Target, subunit B of the subtilase cytotoxin from Enterobacterales: MTIKRFFVCAGIMGCLSLNPAMAEWTGDARDGMFSGVVITQFHTGQIDNKPYFCIEGKQSAGSSISACSMKNSSVWGASFSTLYNQALYFYTTGQPVRIYYKPGVWTYPPFVKALTSNALVGLSTCTTSTECFGPDRKKNS

Starting design, a 64-residue minibinder: SSNINLTPESRESLRRIFEEILRRRAAGASDSETIAALRRAIERHKGDPGAVAVLRMMLFGLQQ

The site is mostly helical, built from the target's Phe80, Tyr84, Asn85, Leu88, Tyr89, Tyr91, Thr92 and Thr93. Strand residues including Phe42, Thr44 and Pro51 adjoin it, as does Lys71 in a loop. The binder meets this surface with helices 1 and 3 and both ends of its chain.

All structures and binding outcomes here are computed predictions, not assay results. Each mutant is made from the template, meaning the best binder so far, and compared with it.

## Mutant 1: Ile4Val

The Ile4Val mutant's predicted binding parallels the template's. In the binder's N-terminal loop, isoleucine only grazes target Tyr91, while valine settles against it. Small contact changes elsewhere go both ways, and this position seems to accept either branched side chain. The starting design remains the template.

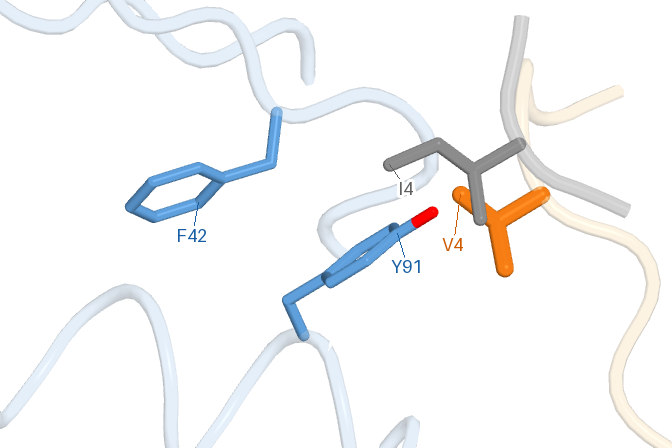
Ile4Val beside target Phe42 and Tyr91, with the old side chain gray, the new one orange and target residues blue. Dashes in these pictures mark polar contacts in a single prediction; only those that persist from model to model count as bonds in the text.

## Mutant 2: Arg11Gln/Gln64Ala

The Arg11Gln/Gln64Ala mutant's modelled grip on the target is far looser than before. In the template, Arg11 of helix 1 hydrogen-bonds to the backbone of target Tyr91. The terminal Gln64 rests on target Pro51 and Phe80, and its backbone hydrogen-bonds to target Lys71. With both side chains shortened, the binder cannot be placed reliably, and neither mutation can be singled out. Both are dropped.

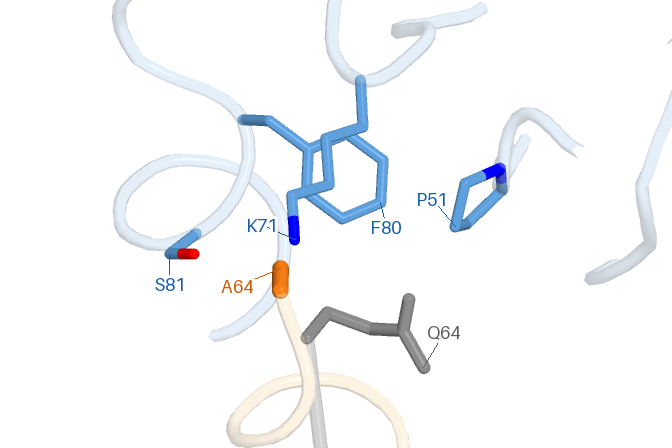
Gln64Ala near target Pro51, Lys71, Phe80 and Ser81.

## Mutant 3: Phe60Trp

Once Phe60Trp is introduced, the predicted interaction strengthens greatly. Phenylalanine at this helix 3 position lies against target Thr44, Pro51 and Tyr84. Tryptophan keeps those partners and also reaches target Phe80, so the larger indole probably fills this mostly nonpolar pocket more completely. Binder Arg15 also gains contact with target Tyr89. This mutant becomes the template.

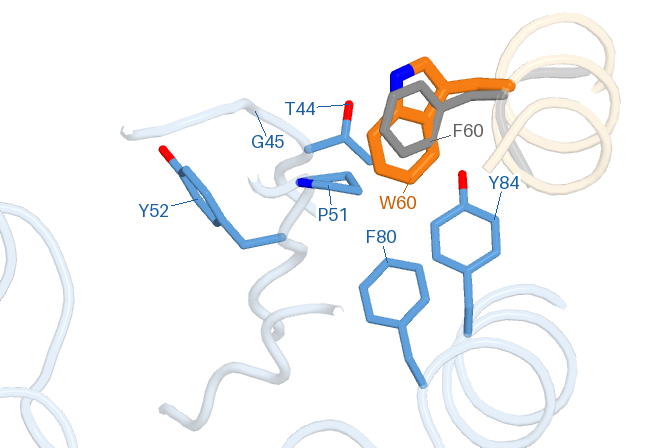
Phe60Trp among target Thr44, Pro51, Phe80 and Tyr84.

## Mutant 4: Arg15Met/Glu19Asp

In the presence of Arg15Met/Glu19Asp, computed binding appears diminished. Both positions are in helix 1. Arg15 spans target Tyr89 and Thr93, whereas methionine keeps only Thr93. Glu19 hydrogen-bonds to target Tyr89, which aspartate, a carbon shorter, hardly reaches. A poorer hold on that tyrosine is the likely cost, though the mutations' shares are unknown. The template stays.

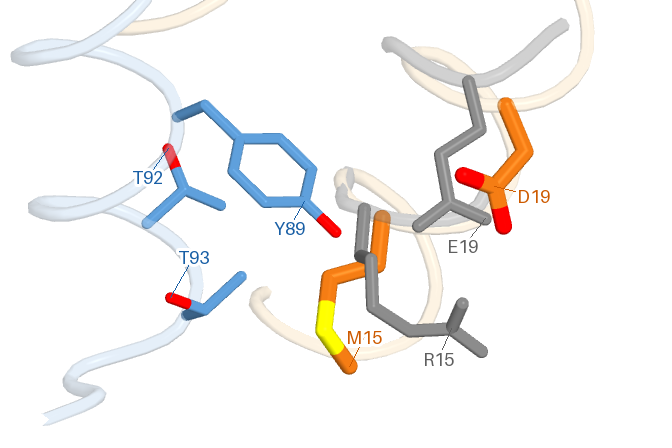
Arg15Met/Glu19Asp beside target Tyr89, Thr92 and Thr93.

## Mutant 5: Leu14Phe

With Leu14Phe, predicted binding comes out much weaker than for the template. Leu14 in helix 1 fits against target Thr92, but the phenyl ring only skims it. Binder Leu6 and Val54 move into contact with that threonine, while binder Arg11 loses its hydrogen bond to the backbone of target Tyr91. The ring may be too bulky to preserve the local fit, and leucine is kept.

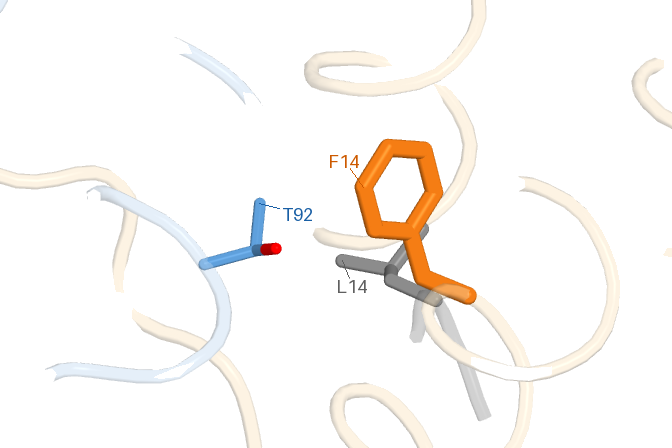
Leu14Phe next to target Thr92.

## Mutant 6: Phe18Met

The Phe18Met mutant's computed binding is on a par with the template's. From helix 1, Phe18 covers target Asn85, Leu88 and Tyr89. Methionine gives up Asn85 and picks up target Thr92, apparently an even trade between a rigid ring and a flexible nonpolar chain. The template is unchanged.

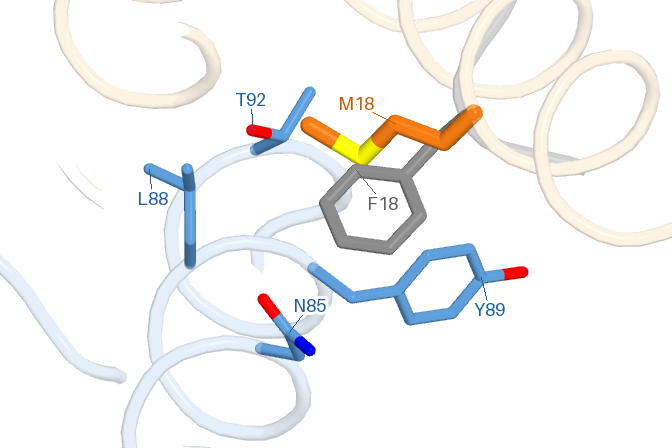
Phe18Met among target Asn85, Leu88, Tyr89 and Thr92.

## Mutant 7: Leu14Ile/Val54Ala

The Leu14Ile/Val54Ala mutant's predicted grip is much looser than before. Isoleucine at 14 still meets target Thr92. In helix 3, Val54 sits against target Leu88, whereas alanine only brushes Leu88 and Thr92. Binder Arg11 again loses its bond to the backbone of target Tyr91. A gap at 54, altered branching at 14, or both could be responsible. Neither mutation is kept.

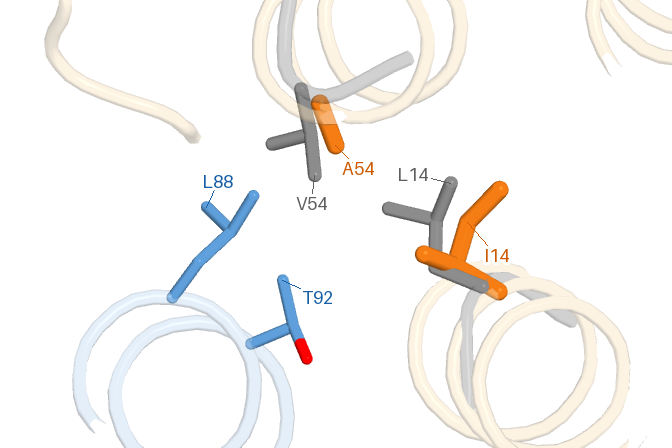
Leu14Ile/Val54Ala near target Leu88 and Thr92.

## Mutant 8: Arg11Leu

Once Arg11Leu is introduced, the modelled interaction weakens sharply. The template's arginine hydrogen-bonds to the backbone of target Tyr91 and Thr92. Leucine touches Thr92 but has no side-chain donor to offer. Binder Leu14 also loses target Thr92, and binder Arg15 loses target Tyr89 and Thr93, suggesting that Arg11 holds this stretch of helix 1 in place. Arginine stays.

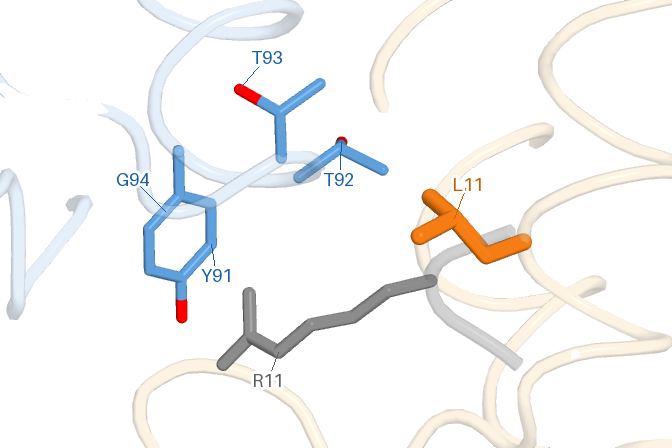
Arg11Leu beside target Tyr91, Thr92, Thr93 and Gly94.

## Mutant 9: Phe18Arg

In the presence of Phe18Arg, predicted binding appears greatly diminished. Arginine retains target Tyr89 but gives up the phenylalanine's contacts with target Asn85 and Leu88. Binder Arg11 loses its bond to the backbone of target Tyr91, and binder Arg15 comes off target Tyr89 and Thr93. Since methionine is tolerated here, the trouble is probably a charge on a largely nonpolar patch. The template stands.

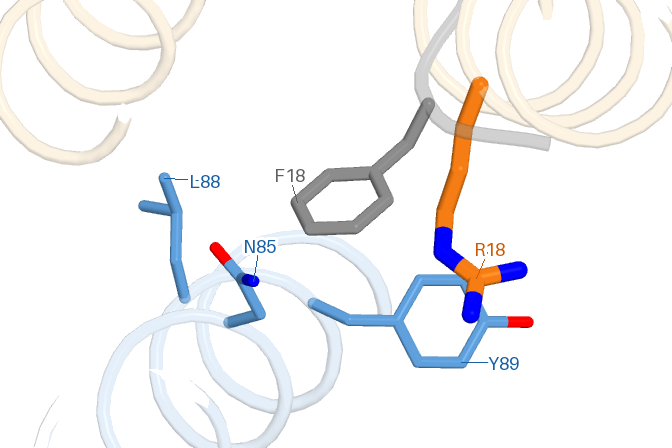
Phe18Arg facing target Asn85, Leu88 and Tyr89.

## Mutant 10: Phe18Leu/Glu19Gln

With Phe18Leu/Glu19Gln, computed binding comes out far weaker than for the template. Leucine shortens the side chain covering target Asn85, Leu88 and Tyr89, and glutamine neutralizes the carboxylate that hydrogen-bonds to that tyrosine. No dependable bound arrangement emerges, so there are no new contacts to show which matters more. The pair is discarded.

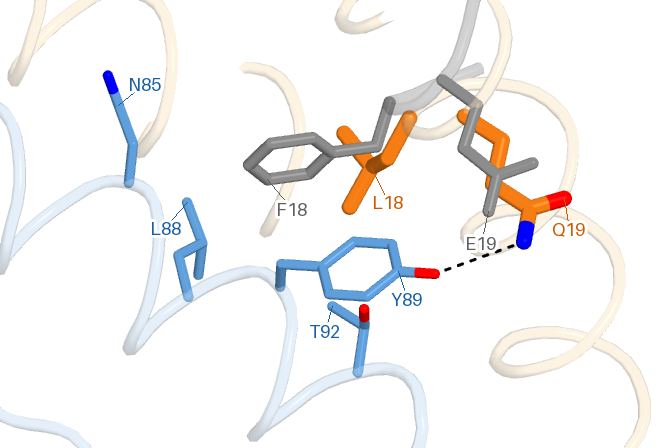
Phe18Leu/Glu19Gln near target Asn85, Leu88, Tyr89 and Thr92.

## Mutant 11: Ser2Pro

The Ser2Pro mutant's predicted binding matches the template's. Neither serine nor proline makes lasting contact with the target from the binder's N-terminal loop, so stiffening the backbone here seems to matter little. Serine is retained.

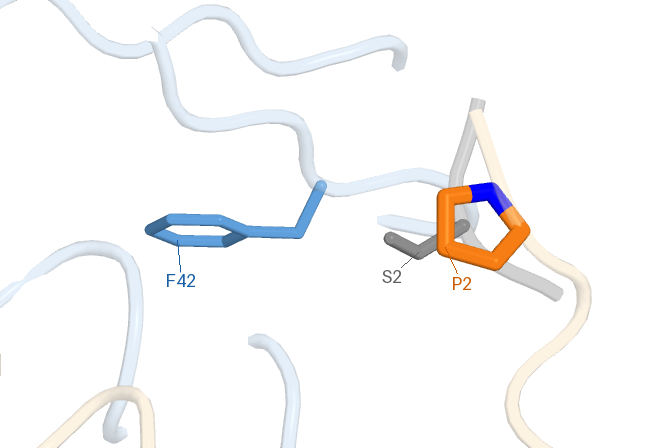
Ser2Pro with target Phe42.

## Mutant 12: Phe18Met/Val54Ile

The Phe18Met/Val54Ile mutant's modelled grip is tighter than before. Methionine again trades target Asn85 for Thr92. Isoleucine keeps valine's contact with target Leu88 and extends to target Tyr91, while binder Leu6 gains target Thr92. Phe18Met alone made little difference, so the extra nonpolar bulk at 54 probably supplies the gain, though it may depend on the methionine. Both mutations enter the template.

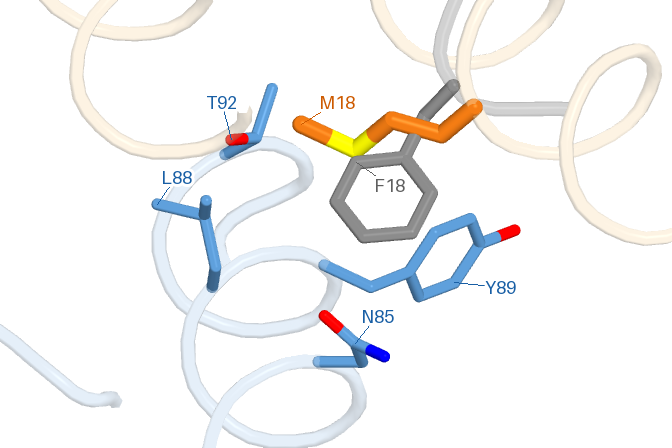
Phe18Met among target Asn85, Leu88, Tyr89 and Thr92.

## Mutant 13: Leu22Phe

Once Leu22Phe is introduced, the predicted interaction strengthens. Leucine at this helix 1 position has no persistent contact with the target, but phenylalanine reaches target Asn85 and Tyr89. The ring thus covers the asparagine that Phe18Met left open, which seems to outweigh binder Met18 slipping off target Leu88. This mutant is the new template.

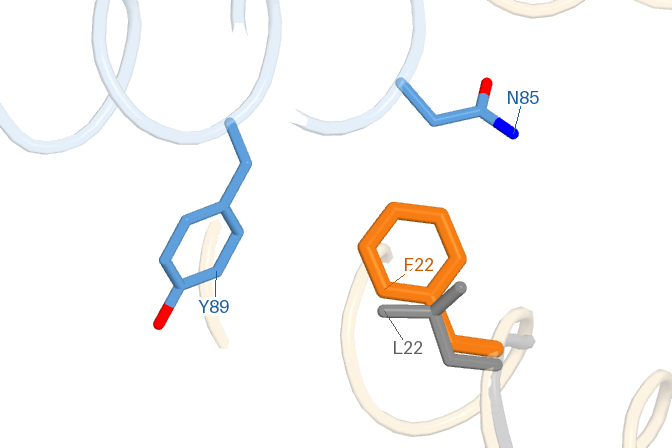
Leu22Phe beside target Asn85 and Tyr89.

## Mutant 14: Leu6Phe/Arg15Phe

In the presence of Leu6Phe/Arg15Phe, modelled binding appears severely diminished. In the N-terminal loop, phenylalanine touches target Thr92 as Leu6 did. At 15, the ring keeps target Thr93 but loses target Tyr89. Binder Glu19 no longer lies against that tyrosine, and binder Phe22 loses target Asn85. Either ring could be unsettling helix 1, and neither is adopted.

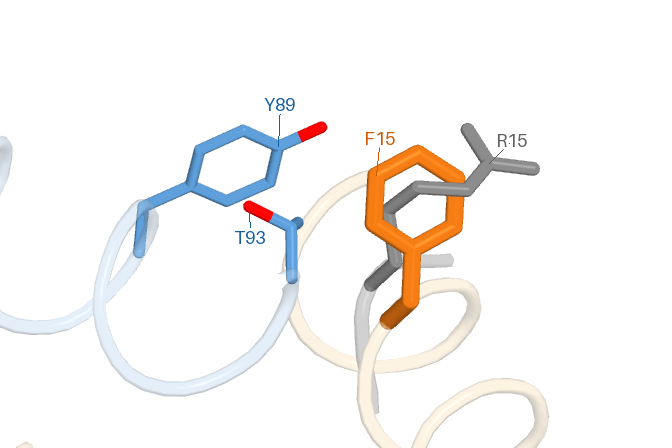
Arg15Phe next to target Tyr89 and Thr93.

## Mutant 15: Ile4Val/Arg15Lys

With Ile4Val/Arg15Lys, predicted binding comes out about equal to the template's. Valine keeps isoleucine's contact with target Tyr91 and adds a hydrogen bond to it through the binder's backbone. Lysine spans target Tyr89 and Thr93 as arginine does, unlike methionine or phenylalanine, which suggests that a long, basic side chain suits position 15. The template keeps Ile4 and Arg15.

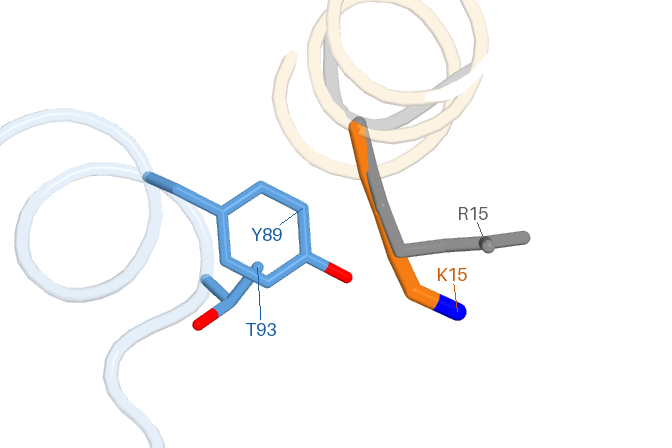
Arg15Lys next to target Tyr89 and Thr93.

## Mutant 16: Gln63Glu

The Gln63Glu mutant's computed binding parallels the template's. Neither residue steadily engages the target from the end of helix 3, so the added negative charge presumably has little to act on. Glutamine remains.

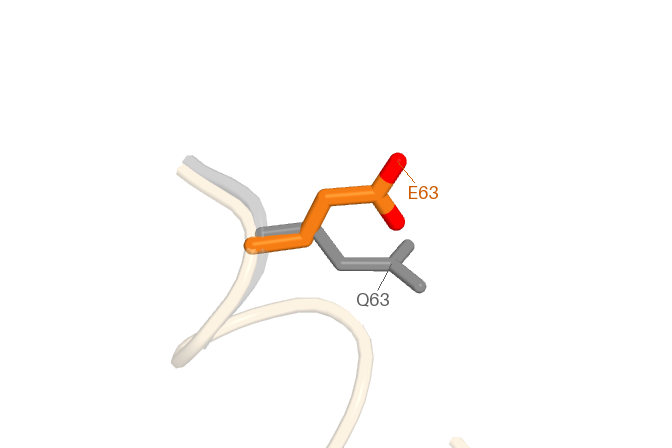
Gln63Glu, with no target residue close enough to be drawn.

## Mutant 17: Trp60Arg

The Trp60Arg mutant's predicted grip is far looser than before. Tryptophan nestles among target Thr44, Pro51, Phe80 and Tyr84, whereas the arginine mutant finds no convincing position on the target. A flexible, charged side chain is probably a poor substitute in a pocket that takes phenylalanine and prefers tryptophan. Trp60 stays.

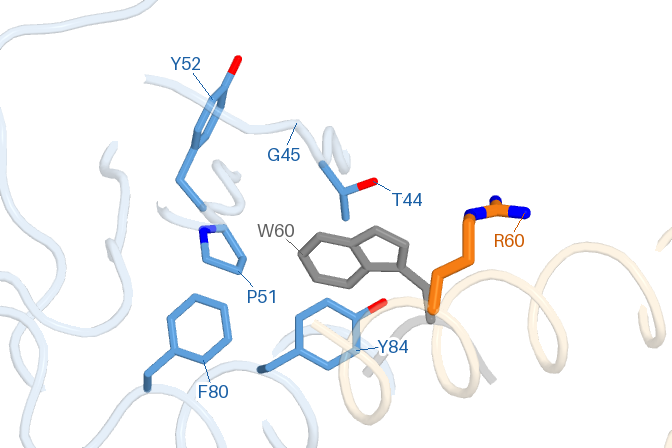
Trp60Arg among target Thr44, Pro51, Phe80 and Tyr84.

## Mutant 18: Gln64Asp

Once Gln64Asp is introduced, the computed interaction weakens greatly. Gln64 leans on target Pro51 and hydrogen-bonds through its backbone to target Lys71. Aspartate loses both interactions and only grazes the lysine despite their opposite charges, and the backbone of binder Gln63 takes over the hydrogen bond. Aspartate may be too short and polar to cover the proline. The mutation is dropped.

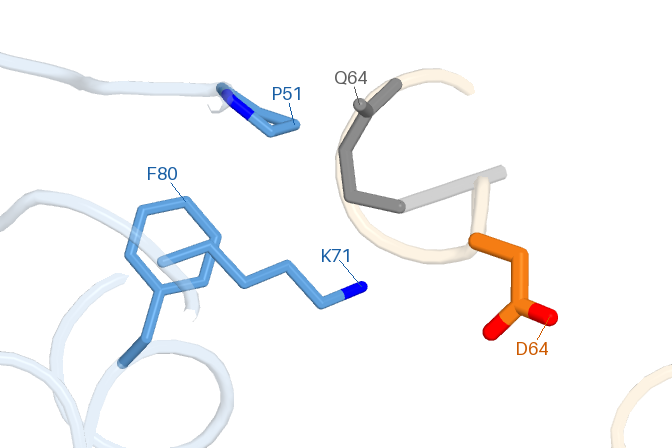
Gln64Asp near target Pro51, Lys71 and Phe80.

## What the target wants

The best design overall is mutant 13, carrying Phe18Met/Leu22Phe/Val54Ile/Phe60Trp. It is predicted to bind far better than the starting design, with a confidently modelled interface.

Final sequence: SSNINLTPESRESLRRIMEEIFRRRAAGASDSETIAALRRAIERHKGDPGAVAILRMMLWGLQQ

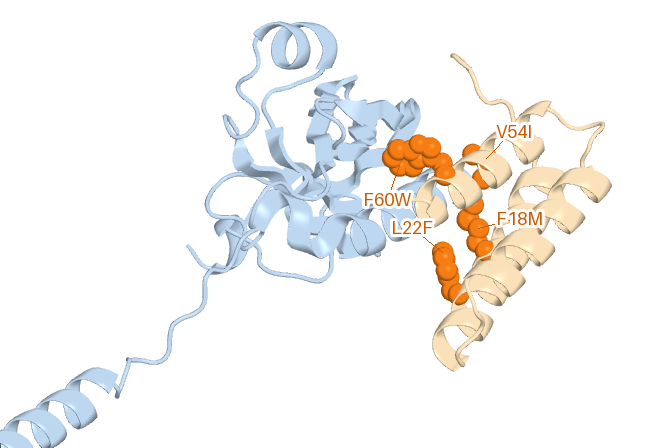
The final complex, with the target pale blue, the binder pale orange and side chains that differ from the start as orange spheres.

On helix 3, the predictions favor a large aromatic at 60, with tryptophan best in the pocket of target Thr44, Pro51, Phe80 and Tyr84. They also favor isoleucine at 54, against target Leu88 and Tyr91. Binder Met57 and Met58, never varied, complete the cover over target Leu88. Just beyond the helix, glutamine suits position 64, beside target Pro51 and Lys71.

On helix 1, they favor arginine at 11 to hydrogen-bond to the target's backbone, and leucine at 14 against target Thr92. Target Tyr89 is best surrounded by arginine or lysine at 15, methionine or phenylalanine at 18, a hydrogen-bonding glutamate at 19 and phenylalanine at 22. Binder positions 2, 4 and 63 tolerate the substitutions tried.

The predictions argue against arginine in the nonpolar sites at 18 and 60, leucine at 11, phenylalanine at 14 and aspartate at 64. Shrinking 54, altering 19 and putting nonpolar residues at 15 also look unfavorable, though each was tried only alongside another mutation.